# Design review: a minibinder against the acid stress chaperone HdeA

The starting design was a three-helix minibinder of 74 residues, modelled against the acid stress chaperone HdeA from Alphaproteobacteria. All structures and effects on binding described here came from computational prediction, with no laboratory measurement.

Target sequence: MPMRNSLFVLLSLVMAAGAASAEEASVDLAGIGGRTCAYWLSSRDHRQEGTVWIYGFWSGLNYVAVSSQQDQSKANDATMIAAVEAACKGKPSRILATAAWSAYIDSSGK

Starting binder sequence: DKAKKKRIYKKALEIVKKLKERGLPKYAPVYDAFIKAIEEALKAVDNDELDDDDEDRLVQKLMYVMFRLPLPPQ

Co-folded model of the target and the binder:
Amino acid sequence: MPMRNSLFVLLSLVMAAGAASAEEASVDLAGIGGRTCAYWLSSRDHRQEGTVWIYGFWSGLNYVAVSSQQDQSKANDATMIAAVEAACKGKPSRILATAAWSAYIDSSGK
Amino acid sequence: DKAKKKRIYKKALEIVKKLKERGLPKYAPVYDAFIKAIEEALKAVDNDELDDDDEDRLVQKLMYVMFRLPLPPQ
């Protein structure tokens, strides 16, 4: 309980600190990336749409890595999609973008 | 699993620290707030106290730091 309150207060402070730089300090997730993992995995058409979305999202994260002189993910297309599928199957209620982010971070660096 | 979660957030911590080094000085307090939030999340993972809603919120804010704070040209 005290640890939950501390994390909540810190997340609130991050929001307050970011308010001067953005009116709403949240990321609007366009397209299927804002849907659940379960939605992505629910049909062949959704899988195809979400797979294309993931390619673009990871490309954007690689751009951030290059822009900040950090290592890009070296995952190939098949490894990338398999990692996001694994993250999604572990918790189908996750937002697709969140699972893709986590898989990217795990695949980057060493 | 706990080990994988810790690995991901430790990597995220190093990424945000490097973003702070490359970022504009006026955003240092924002980077510092996120560094502290990740450190608290790591403690919460160790104590099995990081729930799904807090984790989702943290990750969405980390996307903000990575995609929206400006960096100098490179």

Helices 1 and 3 made most of the interface. Binder residues I8, A12, V59, L62, M63 and M66 gathered around the target's W101 and I105, while binder F67 lay against target F57, G60, L61 and V64. Polar contacts bordered this hydrophobic center: binder R7 and D52 formed salt bridges with target D106 and K91, respectively, and binder K11 hydrogen-bonded to the target backbone at D106 and S108. Helix 2 and the loop after it met the target's N-terminal segment.

## Helix 3 and its flanks

The predicted interface for N47K/D51T/M66K/F67Y was far worse than that of the starting design. Binder N47 had only grazed target M3, but D51 had paired with target R4, and M66 and F67 had covered the hydrophobic center. The variant could not be placed reliably. Adding a charge and a hydroxyl at that center may have been costly, although no change was tested alone.

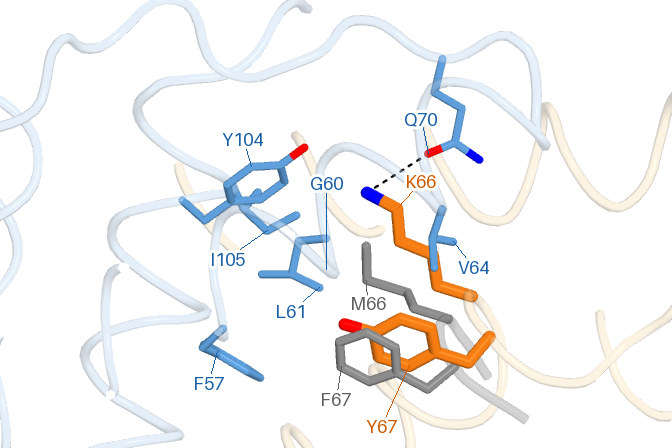
Binder changes F67Y and M66K near target F57, L61, V64 and I105, with old side chains in gray, new ones in orange and target residues in blue. The close-ups each come from a single predicted structure, whose polar contacts are dashed; the text follows the consensus of the predictions, so the two can differ.

After L71F, the predicted affinity for the target was about the same. Phenylalanine rested on target S67 and S68 just as leucine had, and these small polar residues probably offered little extra surface to a ring. The starting design remained the running best.

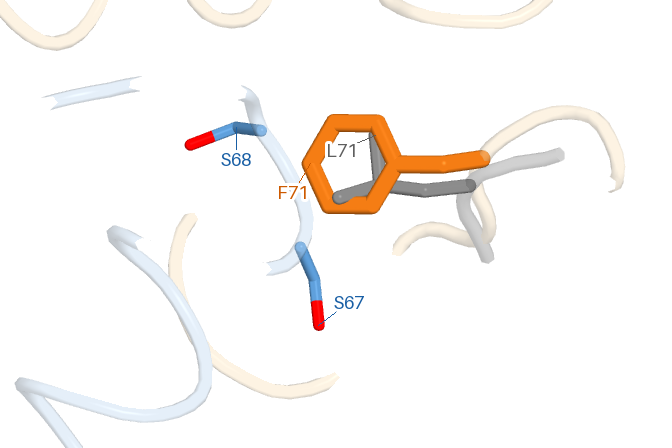
Binder change L71F beside target S67 and S68.

My read on L19K/Y27A/A33G/L71R was probably no real difference in modelled affinity. Binder K19 gained a hydrogen bond to target S68, while R71 gave up leucine's packing on the serines. In helix 2, A27 lost a faint contact with target S21, and G33 left target V14. The pose shifted, and gains may have offset losses. None of these changes was kept.

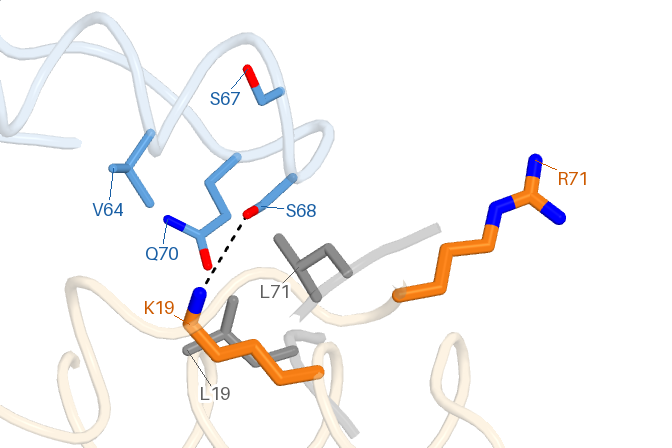
Binder changes L19K and L71R near target V64, S67, S68 and Q70.

The takeaway for L58A was that predicted binding deteriorated sharply. This helix 3 leucine had only brushed target L11, yet with alanine the binder found no dependable pose. So faint a contact does not explain the loss; the leucine may have supported the binder's own fold.

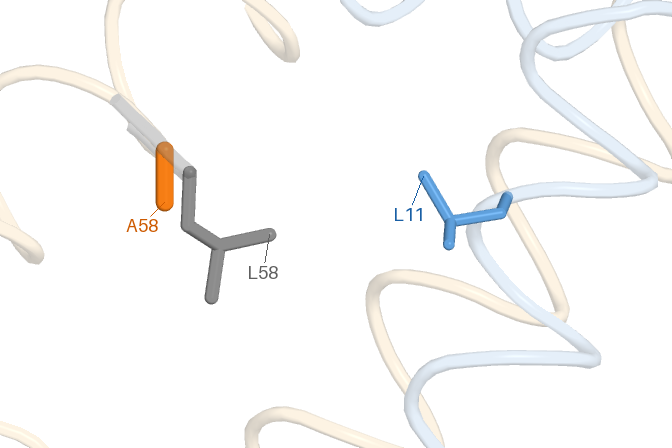
Binder change L58A with target L11.

The computed binding verdict on M66Q was an improvement. Methionine had packed against target W101 and I105, whereas glutamine hydrogen-bonded to W101. Binder Y9 also reached W101, and binder I8 reached target S102. Glutamine is about as long as methionine, and its amide can accept a hydrogen bond from the indole NH, which may explain the fit. This variant became the running best.

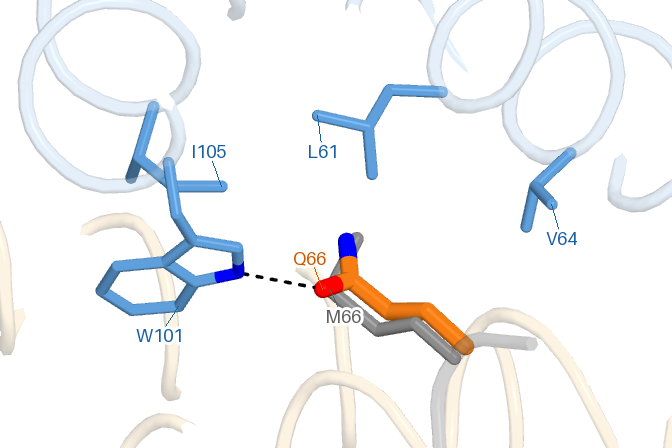
Binder change M66Q among target L61, V64, W101 and I105.

## The basic patch at target K91 and R94

K5E/A37E raised the binder's predicted affinity, and both changes were carried forward. Binder K5, in helix 1, had sat near the like charge of target K91, and glutamate turned that encounter into a salt bridge. In helix 2, A37 had skimmed target L7 and L11, while E37 had no lasting partner. The pose shifted, and binder E55 paired with target R94. Relief of repulsion at position 5 is a plausible cause, but it was not isolated.

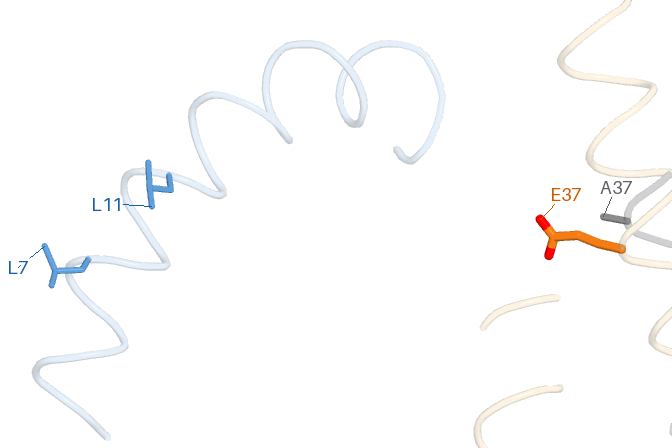
Binder change A37E with target L7 and L11.

## The binder's C-terminal loop

The modelled interface for P70L was worse than that of the running best. Proline had made no consistent target contact, while leucine settled against target Y63 and V64. The added packing does not account for the decline, which may reflect the loss of proline's restraint on the loop.

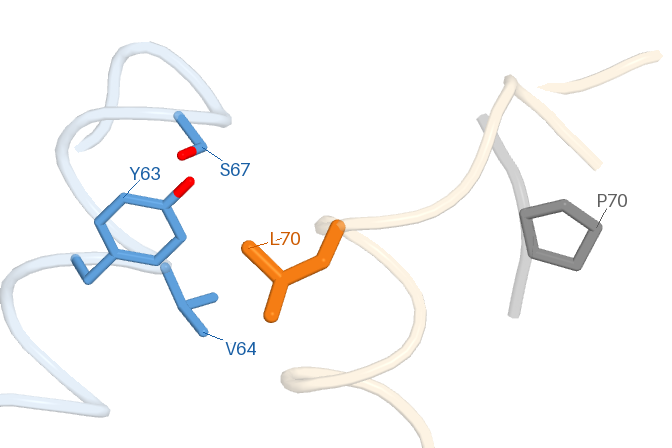
Binder change P70L near target Y63, V64 and S67, with the old binder laid onto the new pose.

After L69Y, the expected affinity was much lower. Neither side chain engaged the target steadily, so the contacts offer no explanation. A bulkier, more polar residue might have disturbed how the loop sat against the binder's own helices.

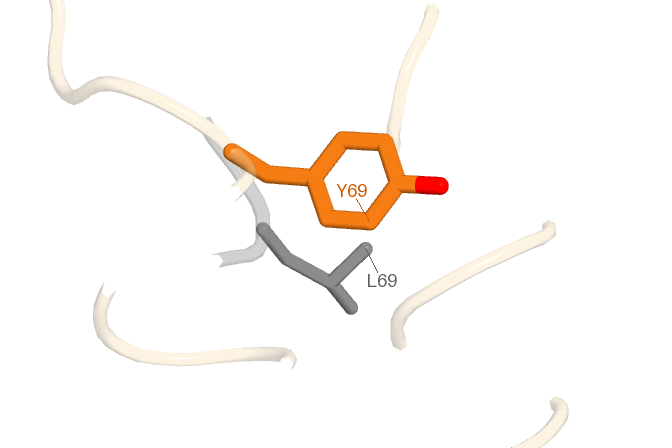
Binder change L69Y, with no target residue close enough to be drawn.

## Around target W101

My read on Q66M was probably a large loss in predicted affinity. The restored methionine touched target L61, V64 and W101 but could not keep glutamine's hydrogen bond. Glutamine had now been preferred in two backgrounds, suggesting that a specific polar contact was worth more here than broader hydrophobic packing.

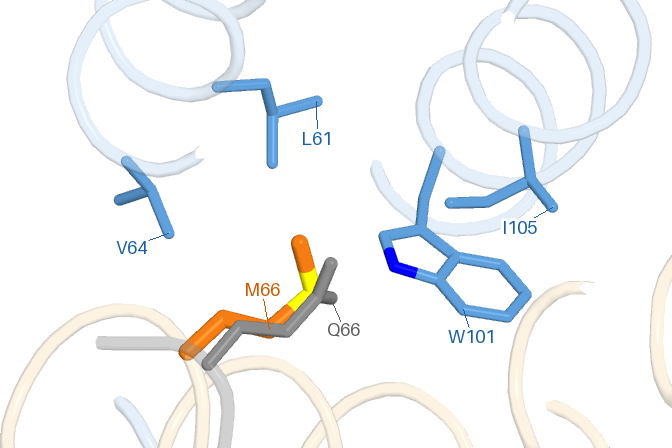
Binder change Q66M among target L61, V64, W101 and I105.

For I8T/F34M/V59M/Q74M, the takeaway was a steep decline in computed binding. Binder T8 stayed on target W101, S102 and I105 but lost D106. Binder M59 added target L29 and A97 to valine's partners, T98 and W101, while M34 and M74 held no stable target contact. A smaller polar residue at position 8 or crowding at 59 could have hurt, but their effects cannot be separated.

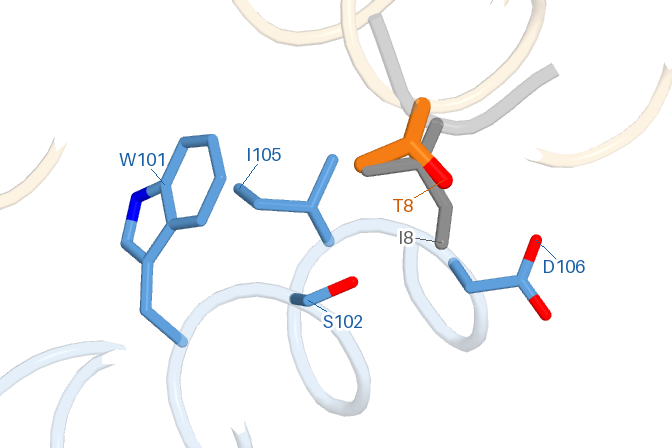
Binder change I8T beside target W101, S102, I105 and D106.

The verdict on L62I was improved binding in the prediction, making it the new running best. Both isomers packed against target W101 from helix 3. Elsewhere, binder K11 and Q60 gained hydrogen bonds to the target backbone at I105 and V27, respectively. Moving the side chain's branch closer to the backbone may have adjusted how the helix was seated.

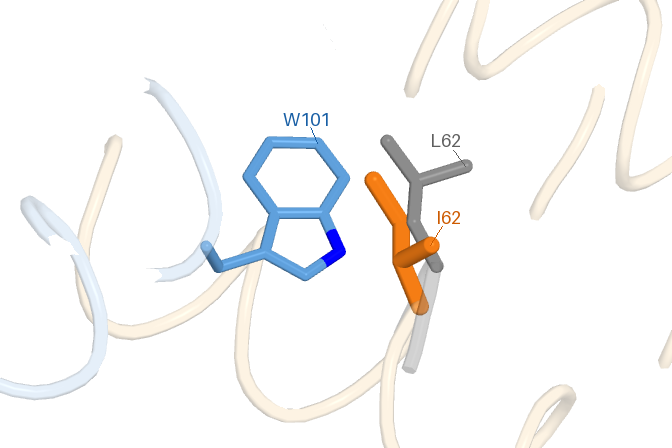
Binder change L62I against target W101.

I15L/E37Q/M63I/Y64D greatly lowered the modelled affinity. Binder L15 retained the contacts with target Q70, I63 retained those with target F57 and W101, and Q37 lost only a glancing touch on target M3. Binder Y64 had lain across target A25 and S26, whereas aspartate met V27. Trading a ring for a charge beside nonpolar surface may have contributed, as may the altered branching at position 63.

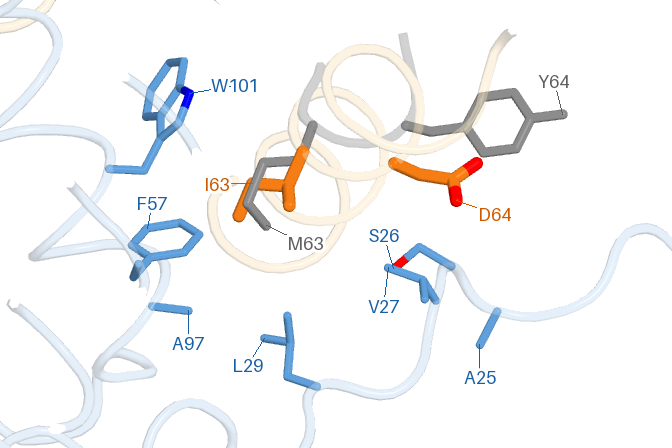
Binder changes M63I and Y64D near target A25, S26, V27, F57 and W101.

## The polar rim and neighboring packing

The predicted interface for K11Q/R22D was much poorer than that of the running best. Binder K11 had hydrogen-bonded to the target backbone at I105, D106 and S108, and binder R22 to the backbone of target S67. Without them, no trustworthy pose emerged. Long, positively charged donors suit backbone carbonyls, and aspartate cannot play that role, so helix 1 probably lost one or both anchors.

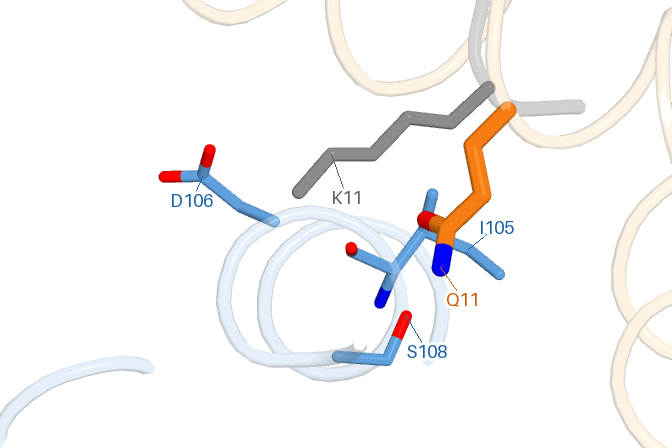
Binder change K11Q near target I105, D106 and S108, with the variant laid onto the earlier design's pose.

After E55L/L71M, computed affinity was far lower. Binder E55 had formed salt bridges with target K91 and R94, which leucine exchanged for packing on target T98. Methionine at binder position 71 loosened the contact with target S68. Binder D52 took over the K91 bridge from E5, but the basic patch was probably left less well complemented.

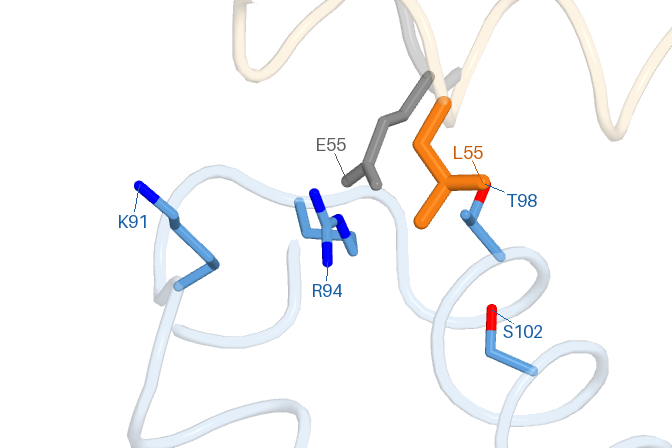
Binder change E55L among target K91, R94, T98 and S102.

I read K4A/E5Q/F34V/M63L as a probable gain in predicted affinity, and all four changes were kept. Binder A4 lost lysine's contact with target D106, and Q5 only grazed target K91 where glutamate had formed a salt bridge. Binder V34 met target A22 instead of A25, while L63 preserved the packing on target F57 and W101. These contacts do not single out a cause. The bridge at position 5 was dispensable here, so avoiding a positive charge may have mattered more than supplying a negative one.

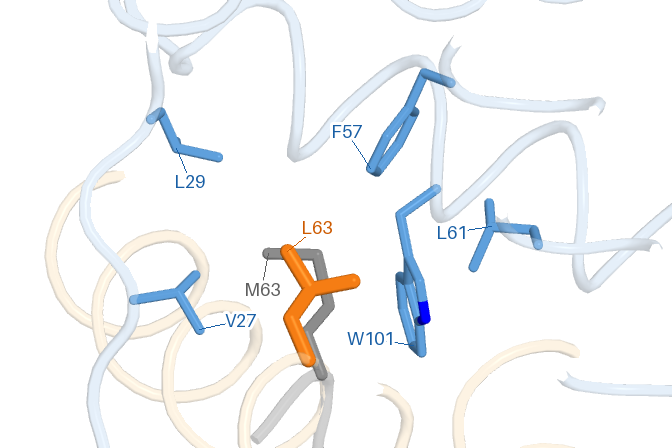
Binder change M63L among target V27, L29, F57, L61 and W101.

With Q60V/L69Y, the takeaway was that expected binding fell heavily. Binder Q60, in helix 3, had lightly touched target S26, V27 and L29, and valine packed against S26. Binder Y69 again found no regular partner on the target. Since L69Y had been very damaging alone, it is the likelier cause, and the effect of Q60V remains open.

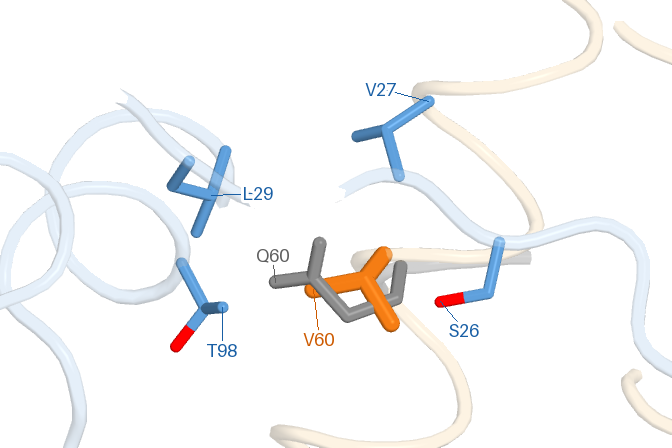
Binder change Q60V near target S26, V27, L29 and T98.

The modelled binding verdict on D56G was that it worsened. In helix 3, aspartate had rested against target I95 and hydrogen-bonded to both its backbone and target T98. Glycine kept only a marginal contact with T98. Losing those bonds, perhaps together with glycine's poor helix propensity, would explain the decline.

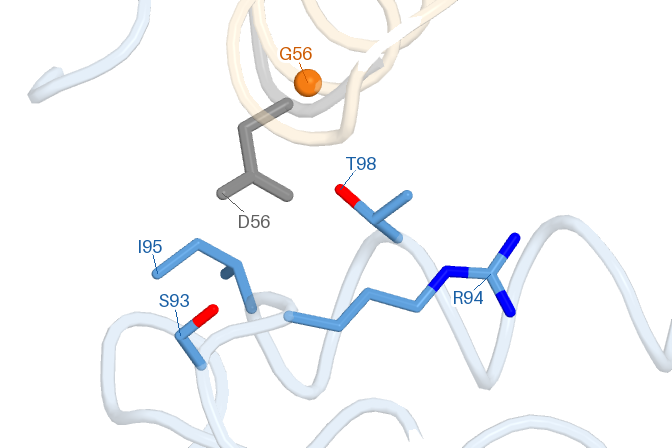
Binder change D56G beside target S93, R94, I95 and T98.

## The whole interface

The best design overall was the variant that introduced K4A/E5Q/F34V/M63L. Relative to the start it carried K4A/K5Q/F34V/A37E/L62I/M63L/M66Q. It ranked far above the starting design, and its interface was predicted with confidence.

Final binder sequence: DKAAQKRIYKKALEIVKKLKERGLPKYAPVYDAVIKEIEEALKAVDNDELDDDDEDRLVQKILYVQFRLPLPPQ

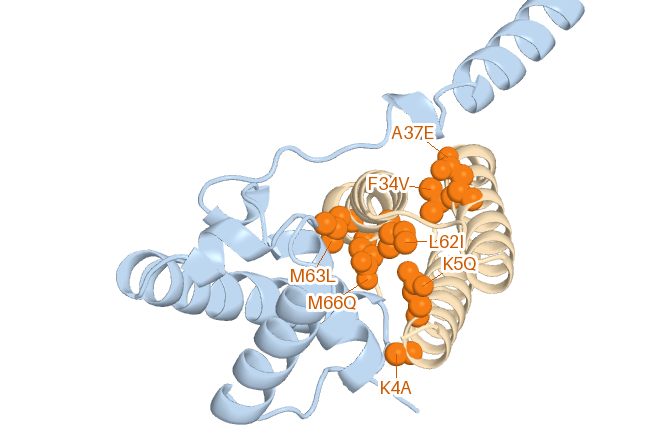
The final complex, with the target in pale blue, the binder in pale orange and side chains that differ from the start as orange spheres.

The predictions favored a binder that surrounds target W101 with hydrophobic side chains, here I8, Y9, A12, V59, I62 and L63, and offers it a hydrogen bond from Q66. Single changes supported glutamine over methionine at binder position 66 and isoleucine over leucine at 62. Binder F67 extended the nonpolar surface onto target G60, L61 and V64.

At the rim, the favored designs kept basic residues on helix 1: R7 for target D106, K11 for the nearby backbone, and R22 for the stretch from target S67 to Q69. On helix 3 they kept acidic residues, with E55 facing target K91 and R94, and D56 hydrogen-bonding to target I95 and T98. They carried glutamate or glutamine at binder position 5. Apart from D56, the rim evidence came from contacts or combined changes.

The predictions argued against shrinking binder L58 to alanine, stripping the side chain from D56, or placing tyrosine at 69 or leucine at 70. Less certainly, they also disfavored adding charge in or beside the hydrophobic center. Binder L58, L69 and P70 appear worth preserving even though they made little or no contact with the target.